Designing a minibinder against an eL8-family protein

The target is the ribosomal protein eL8/eL30/eS12/Gadd45 domain-containing protein from Clostridiaceae.

Target sequence: MSNKFLSLLGLAQRSGNLITGEDTCEIYIKKGKVKLIIVAHDASENTKKKFHDLCVYRNIKIITYGDRDEMSHAIGKSNRAVYGIKDMAFSETLIKLITEDGHSVKNSGGE

Starting binder: QNYSSYYYEGLAAFALVFLEGHSREERIDANRIIANESLSPEERVERLEALGFDIAARLYASAVKGGMEEELIEFARVNLKELQ

All structures and outcomes described here are predictions from a model, and none has been checked by experiment.

1. Problem: The starting binder is the first working design. What does S5→P + L11→E do to it? Solution: The variant is more likely to bind, by the model, and becomes the working design. Binder S5, in a loop, only grazes target H73, and binder L11, in helix 1, only grazes target L11. Neither replacement holds a lasting contact, but binder V17 now rests against target K4. The benefit may be indirect, perhaps through proline stiffening the loop, and cannot be assigned to either mutation.

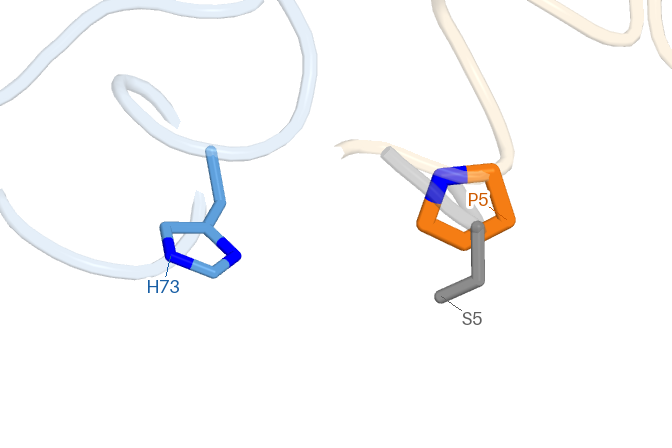
Binder S5→P is shown near target H73, with the old side chain gray, the new one orange and the target residue blue. The close-ups each come from a single predicted structure, whose polar contacts are dashed; a bond that most other predictions lack is treated as absent in the text.

2. Problem: How does the binder fare with G10→D + L59→Y? Solution: By the model, it is far less likely to bind, so both mutations are dropped. Binder G10, in a loop, has no regular partner, while L59 in helix 4 nestles among target L8, A89, F90 and T93. The variant has no reliable predicted placement. Tyrosine may be too bulky for this largely nonpolar patch, or the loop may need glycine's flexibility.

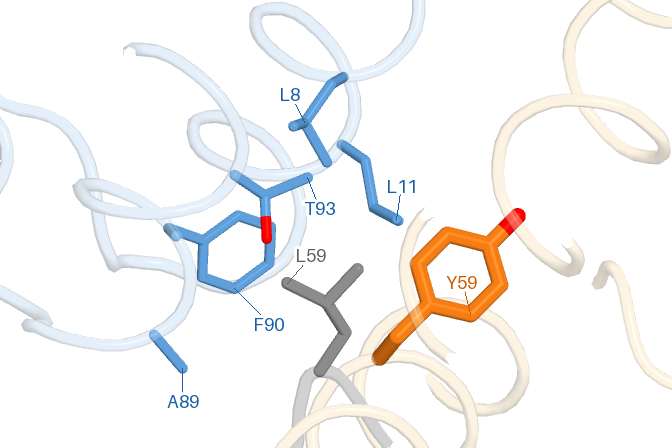
Binder L59→Y is shown with target L8, L11, A89, F90 and T93.

3. Problem: What follows from Y6→L alone? Solution: The model rates this variant less likely to bind, and Y6 stays. This binder loop tyrosine hydrogen-bonds to target N3 and lies against target N3, L6 and A74. Leucine keeps none of these contacts, probably because it lacks both the reach of the ring and its hydroxyl group.

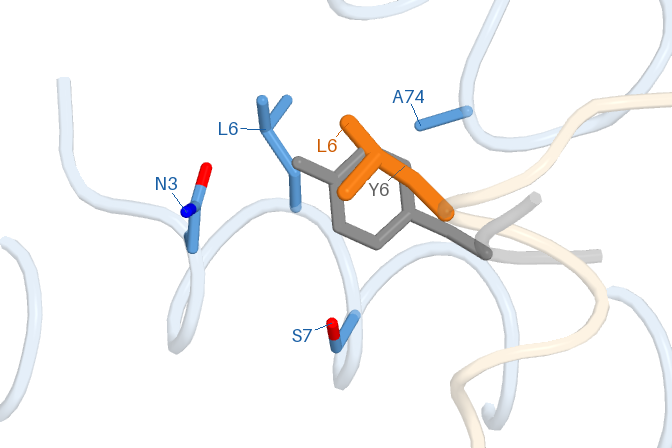
Binder Y6→L appears beside target N3, L6, S7 and A74.

4. Problem: What is the effect of S4→P + L59→T? Solution: Binding is more likely, by the model, and both mutations join the working design. Proline gives up the hydrogen bond from binder loop residue S4 to the backbone of target H73. Binder T59 loses leucine's contact with target L8 but still touches A89 and F90, and adds hydrogen bonds to target T93 and the A89 backbone. The binder also shifts, bringing its F14, A15 and F18 against target K4 in place of V17. Threonine's mix of methyl and hydroxyl plausibly suits this patch, though the proline may share the credit.

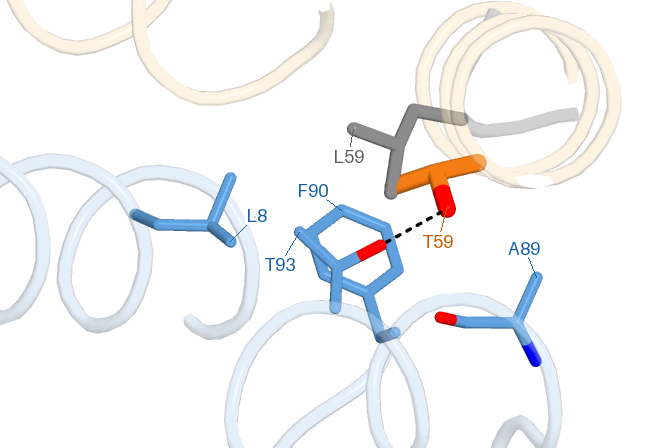
Binder L59→T is drawn with target L8, A89, F90 and T93.

5. Problem: How does F14→L, in binder helix 1, compare with the working design? Solution: It is less likely to bind, by the model, and is set aside. Leucine touches target K4 just as phenylalanine does, but binder L19 loses contact with target K96. That loss may matter, since the contact at position 14 does not explain the result.

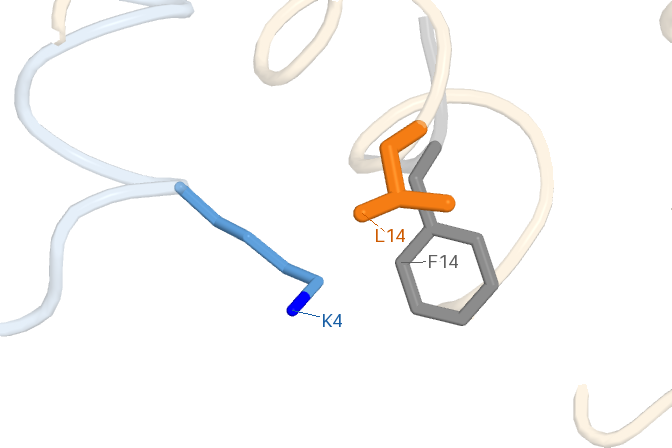
Binder F14→L is shown next to target K4.

6. Problem: What happens with R58→N + A63→S, both in binder helix 4? Solution: The model finds binding far less likely, and the working design stands. Binder R58 forms a salt bridge with target E92, and A63 sits against target L11 and F90. The variant cannot be placed with confidence. Asparagine removes a charge and serine brings a hydroxyl to a greasy surface, so either could be responsible.

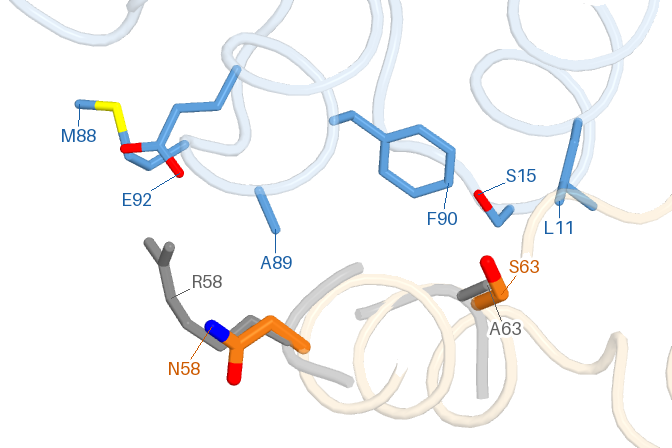
Binder R58→N + A63→S is shown with target L11, S15, M88, A89, F90 and E92.

7. Problem: Where does R58→E + E71→F lead? Solution: This variant is far less likely to bind, by the model, and is discarded. In the working design, binder R58 pairs with target E92, and binder E71, in helix 5, pairs with target R14. No dependable complex emerges for the variant. Glutamate at 58 would face a like charge and phenylalanine cannot form a salt bridge, so disrupted charge pairing is a reasonable explanation.

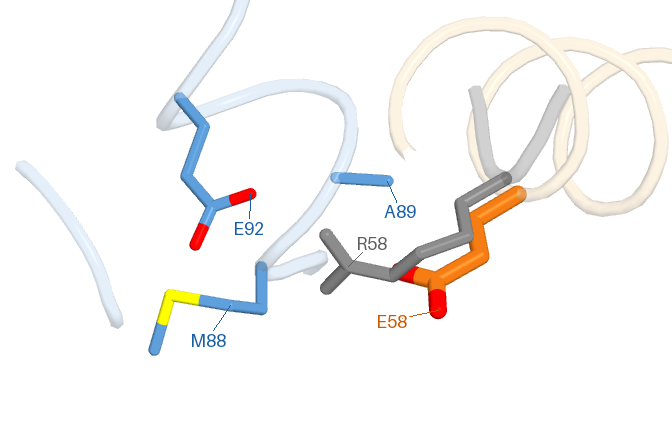
Binder R58→E appears with target M88, A89 and E92.

8. Problem: What does Y3→F + F18→V change? Solution: It leaves the design less likely to bind, by the model, and neither mutation is kept. Binder loop residue Y3 only brushes target G76, whereas F3 leans on target R14. In helix 1, binder F18 lies against target K4 and E100, but V18 finds no lasting partner. Losing the large ring may outweigh the new loop contact.

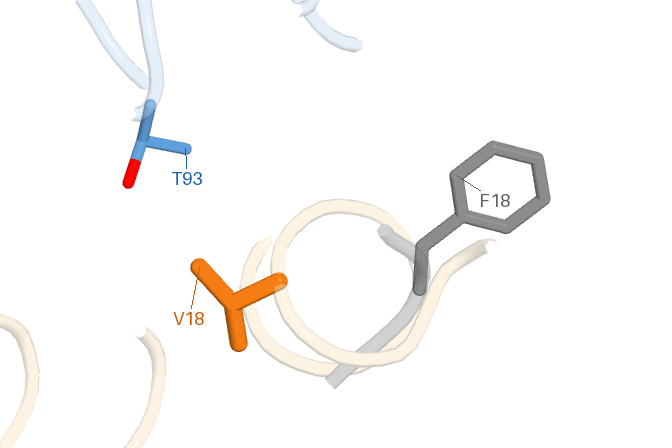
Binder F18→V is shown near target T93, with the old binder overlaid on the new pose.

9. Problem: How does N2→T + M68→L turn out? Solution: By the model, binding becomes far less likely, so the working design is unchanged. Binder N2, in a loop, skims target G76 and K77, and T2 makes no regular contact. In helix 5, binder L68 meets target L11, R14 and S15 as methionine does, but binder A63 loses target L11. Branched leucine may fit less well than flexible methionine, although these small differences hardly explain so large a drop.

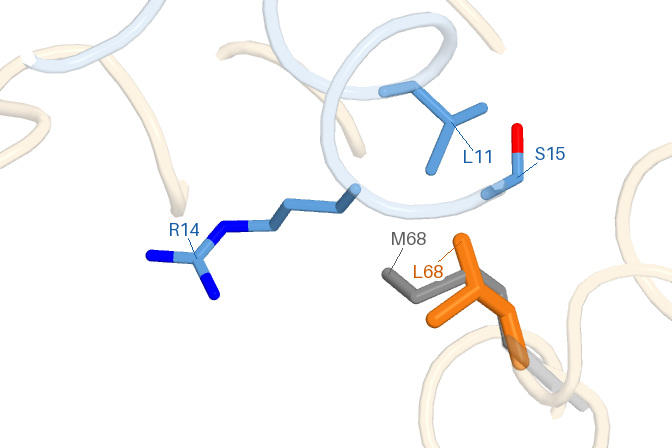
Binder M68→L is drawn against target L11, R14 and S15.

10. Problem: What comes of F18→K + R58→T? Solution: The pair makes the design far less likely to bind, by the model, and is not adopted. The variant's position on the target is uncertain. Lysine would replace the binder ring that touches target K4 and E100, placing a positive charge near both. Threonine at 58 cannot keep the salt bridge to target E92. Either change could contribute.

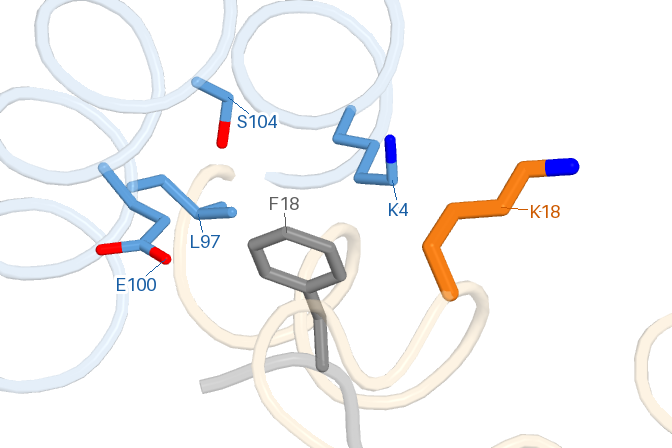
Binder F18→K is overlaid on the earlier design's pose, beside target K4, L97, E100 and S104.

11. Problem: How does the binder respond to Y6→F + A63→S? Solution: The model judges it far less likely to bind, and both original residues remain. In the working design, binder Y6 rests on target H73 and shares a backbone-to-backbone hydrogen bond with target A74. The variant yields no trustworthy pose, though phenylalanine could in principle keep both interactions. Suspicion therefore falls on a polar serine beside target L11 and F90, as in variant 6, but neither variant isolates it.

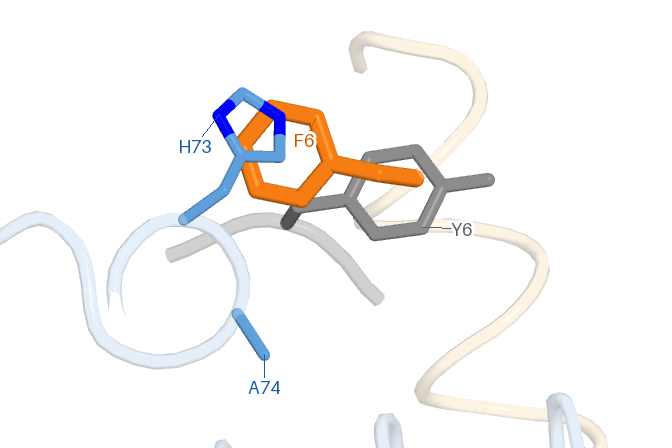
Binder Y6→F is laid onto the earlier design's pose, with target H73 and A74.

12. Problem: What does S62→A do in binder helix 4? Solution: The variant is less likely to bind, by the model, so serine is retained. Binder S62 hydrogen-bonds to target D87 and touches F90. Alanine still touches F90, and its backbone bonds to target N17, but the D87 bond is gone. Binder F14 and L19 also lose target K4 and T93 respectively, and binder E20 comes near the like-charged target E100. The serine hydroxyl probably helps hold the binder in position.

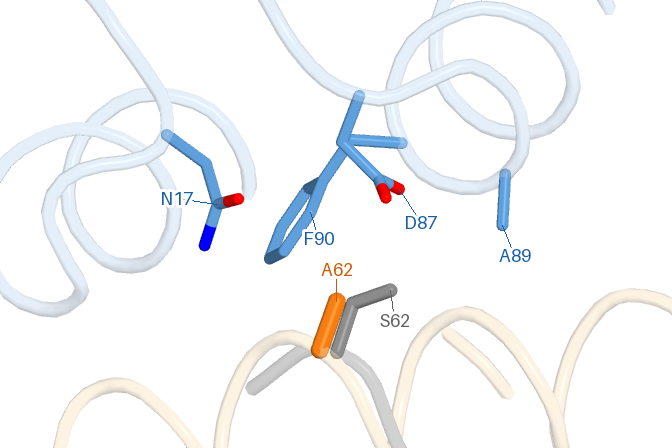
Binder S62→A is shown among target N17, D87, A89 and F90.

13. Problem: What is the result of F14→N? Solution: By the model, this variant is more likely to bind, and it becomes the working design. Binder N14 still touches target K4, but the pose moves. Binder V17 settles against target K4, L8 and L97, while binder A15 and F18 leave K4 and binder L19 leaves target T93. Since leucine at 14 has the opposite outcome, simply removing the ring seems insufficient. A small polar residue may let helix 1 seat V17 on the nonpolar surface.

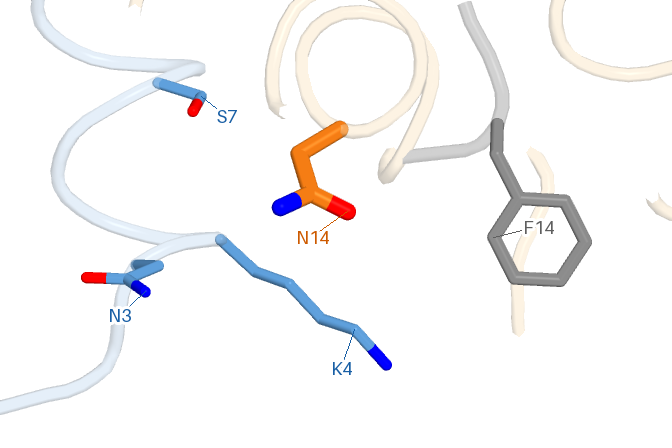
Binder F14→N appears with target N3, K4 and S7, with the old binder overlaid on the new pose.

14. Problem: How does I55→N + S62→R, in binder helix 4, affect the design? Solution: Binding is far less likely, by the model, and the pair is rejected. Binder I55 has only glancing contact with target A89, E92 and T93. Binder S62 bonds to target D87, bonds through its backbone to target N17, and touches F90. The model cannot settle on a placement for the variant. Arginine might pair with D87 but may be too large for the space, and losing isoleucine could also unsettle the helix.

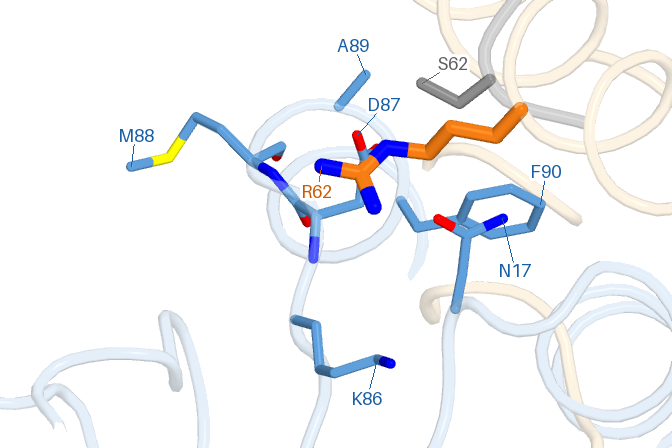
Binder S62→R is superimposed on the earlier design's pose, near target N17, K86, D87 and F90.

15. Problem: What about Y7→R + R58→L? Solution: The model makes this variant far less likely to bind, and the working design stays. Binder loop residue Y7 lies on target G10 and R14, while binder R58 pairs with target E92. With no convincing structure for the variant, the causes are inferred: arginine at 7 could repel target R14, and leucine at 58 cannot form the salt bridge.

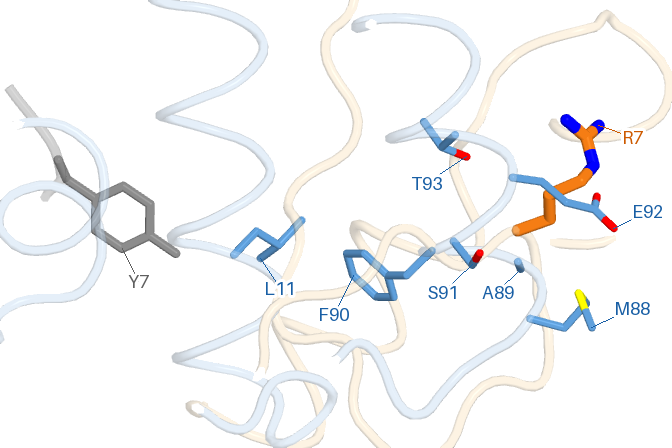
Binder Y7→R is shown on the earlier design's pose, with target residues including L11, A89, F90 and E92.

16. Problem: What does E9→Q, in a binder loop, bring? Solution: The variant is far less likely to bind, by the model, so E9 is kept. Neither residue has a persistent target contact, yet the binder moves. Its Y3, P5 and A15 gain contacts with target H73, R14 and K4 respectively, while its V17 loses target K4, L8 and L97. Unseating V17 may account for the drop, but the contacts do not show why removing this charge moves the binder.

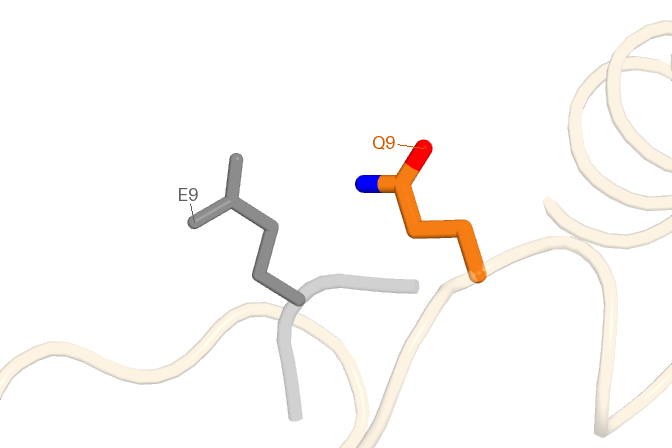
Binder E9→Q is shown with the old binder laid onto the new pose and no target residue close enough to draw.

The best design overall is variant 13, which carries S4→P + S5→P + L11→E + F14→N + L59→T. By the model, it is far more likely to bind than the starting binder, and its interface is predicted with confidence.

Final binder: QNYPPYYYEGEAANALVFLEGHSREERIDANRIIANESLSPEERVERLEALGFDIAARTYASAVKGGMEEELIEFARVNLKELQ

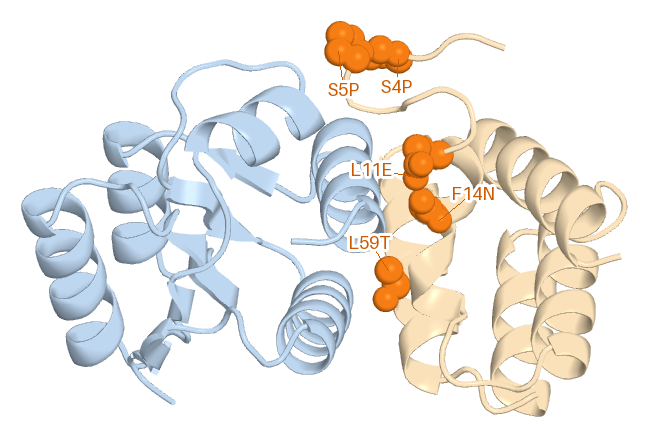
The final complex shows the target in pale blue and the binder in pale orange, with side chains that differ from the start as orange spheres.

Against this target, the predictions favor small side chains where binder helix 4 covers target F90: T59 bonding to target A89 and T93, S62 bonding to target D87, and a nonpolar A63. Of these, only S62 is tested alone. They also favor complementary charges, with binder R58 facing target E92 and binder E71 facing target R14. Every variant lacking R58 is predicted to be far less likely to bind, though each carries another mutation. In the final model, binder E20 also pairs with target K4.

Elsewhere, the predictions favor binder tyrosines at 6 and 7, against target A74 and target G10 and R14 respectively. The preferred helix 1 has a small polar N14 beside target K4 and a nonpolar V17 on target L8 and L97. In helix 5, the binder's nonpolar M68 and L72 cover target L11.

Single mutations argue against leucine at binder position 6 or 14, alanine at 62 and glutamine at 9, even though position 9 makes no lasting contact. More tentatively, because the evidence comes from paired mutations, the predictions disfavor bulky residues at 59 or 62, a polar residue at 63, and replacement of binder F18, M68, R58 or E71.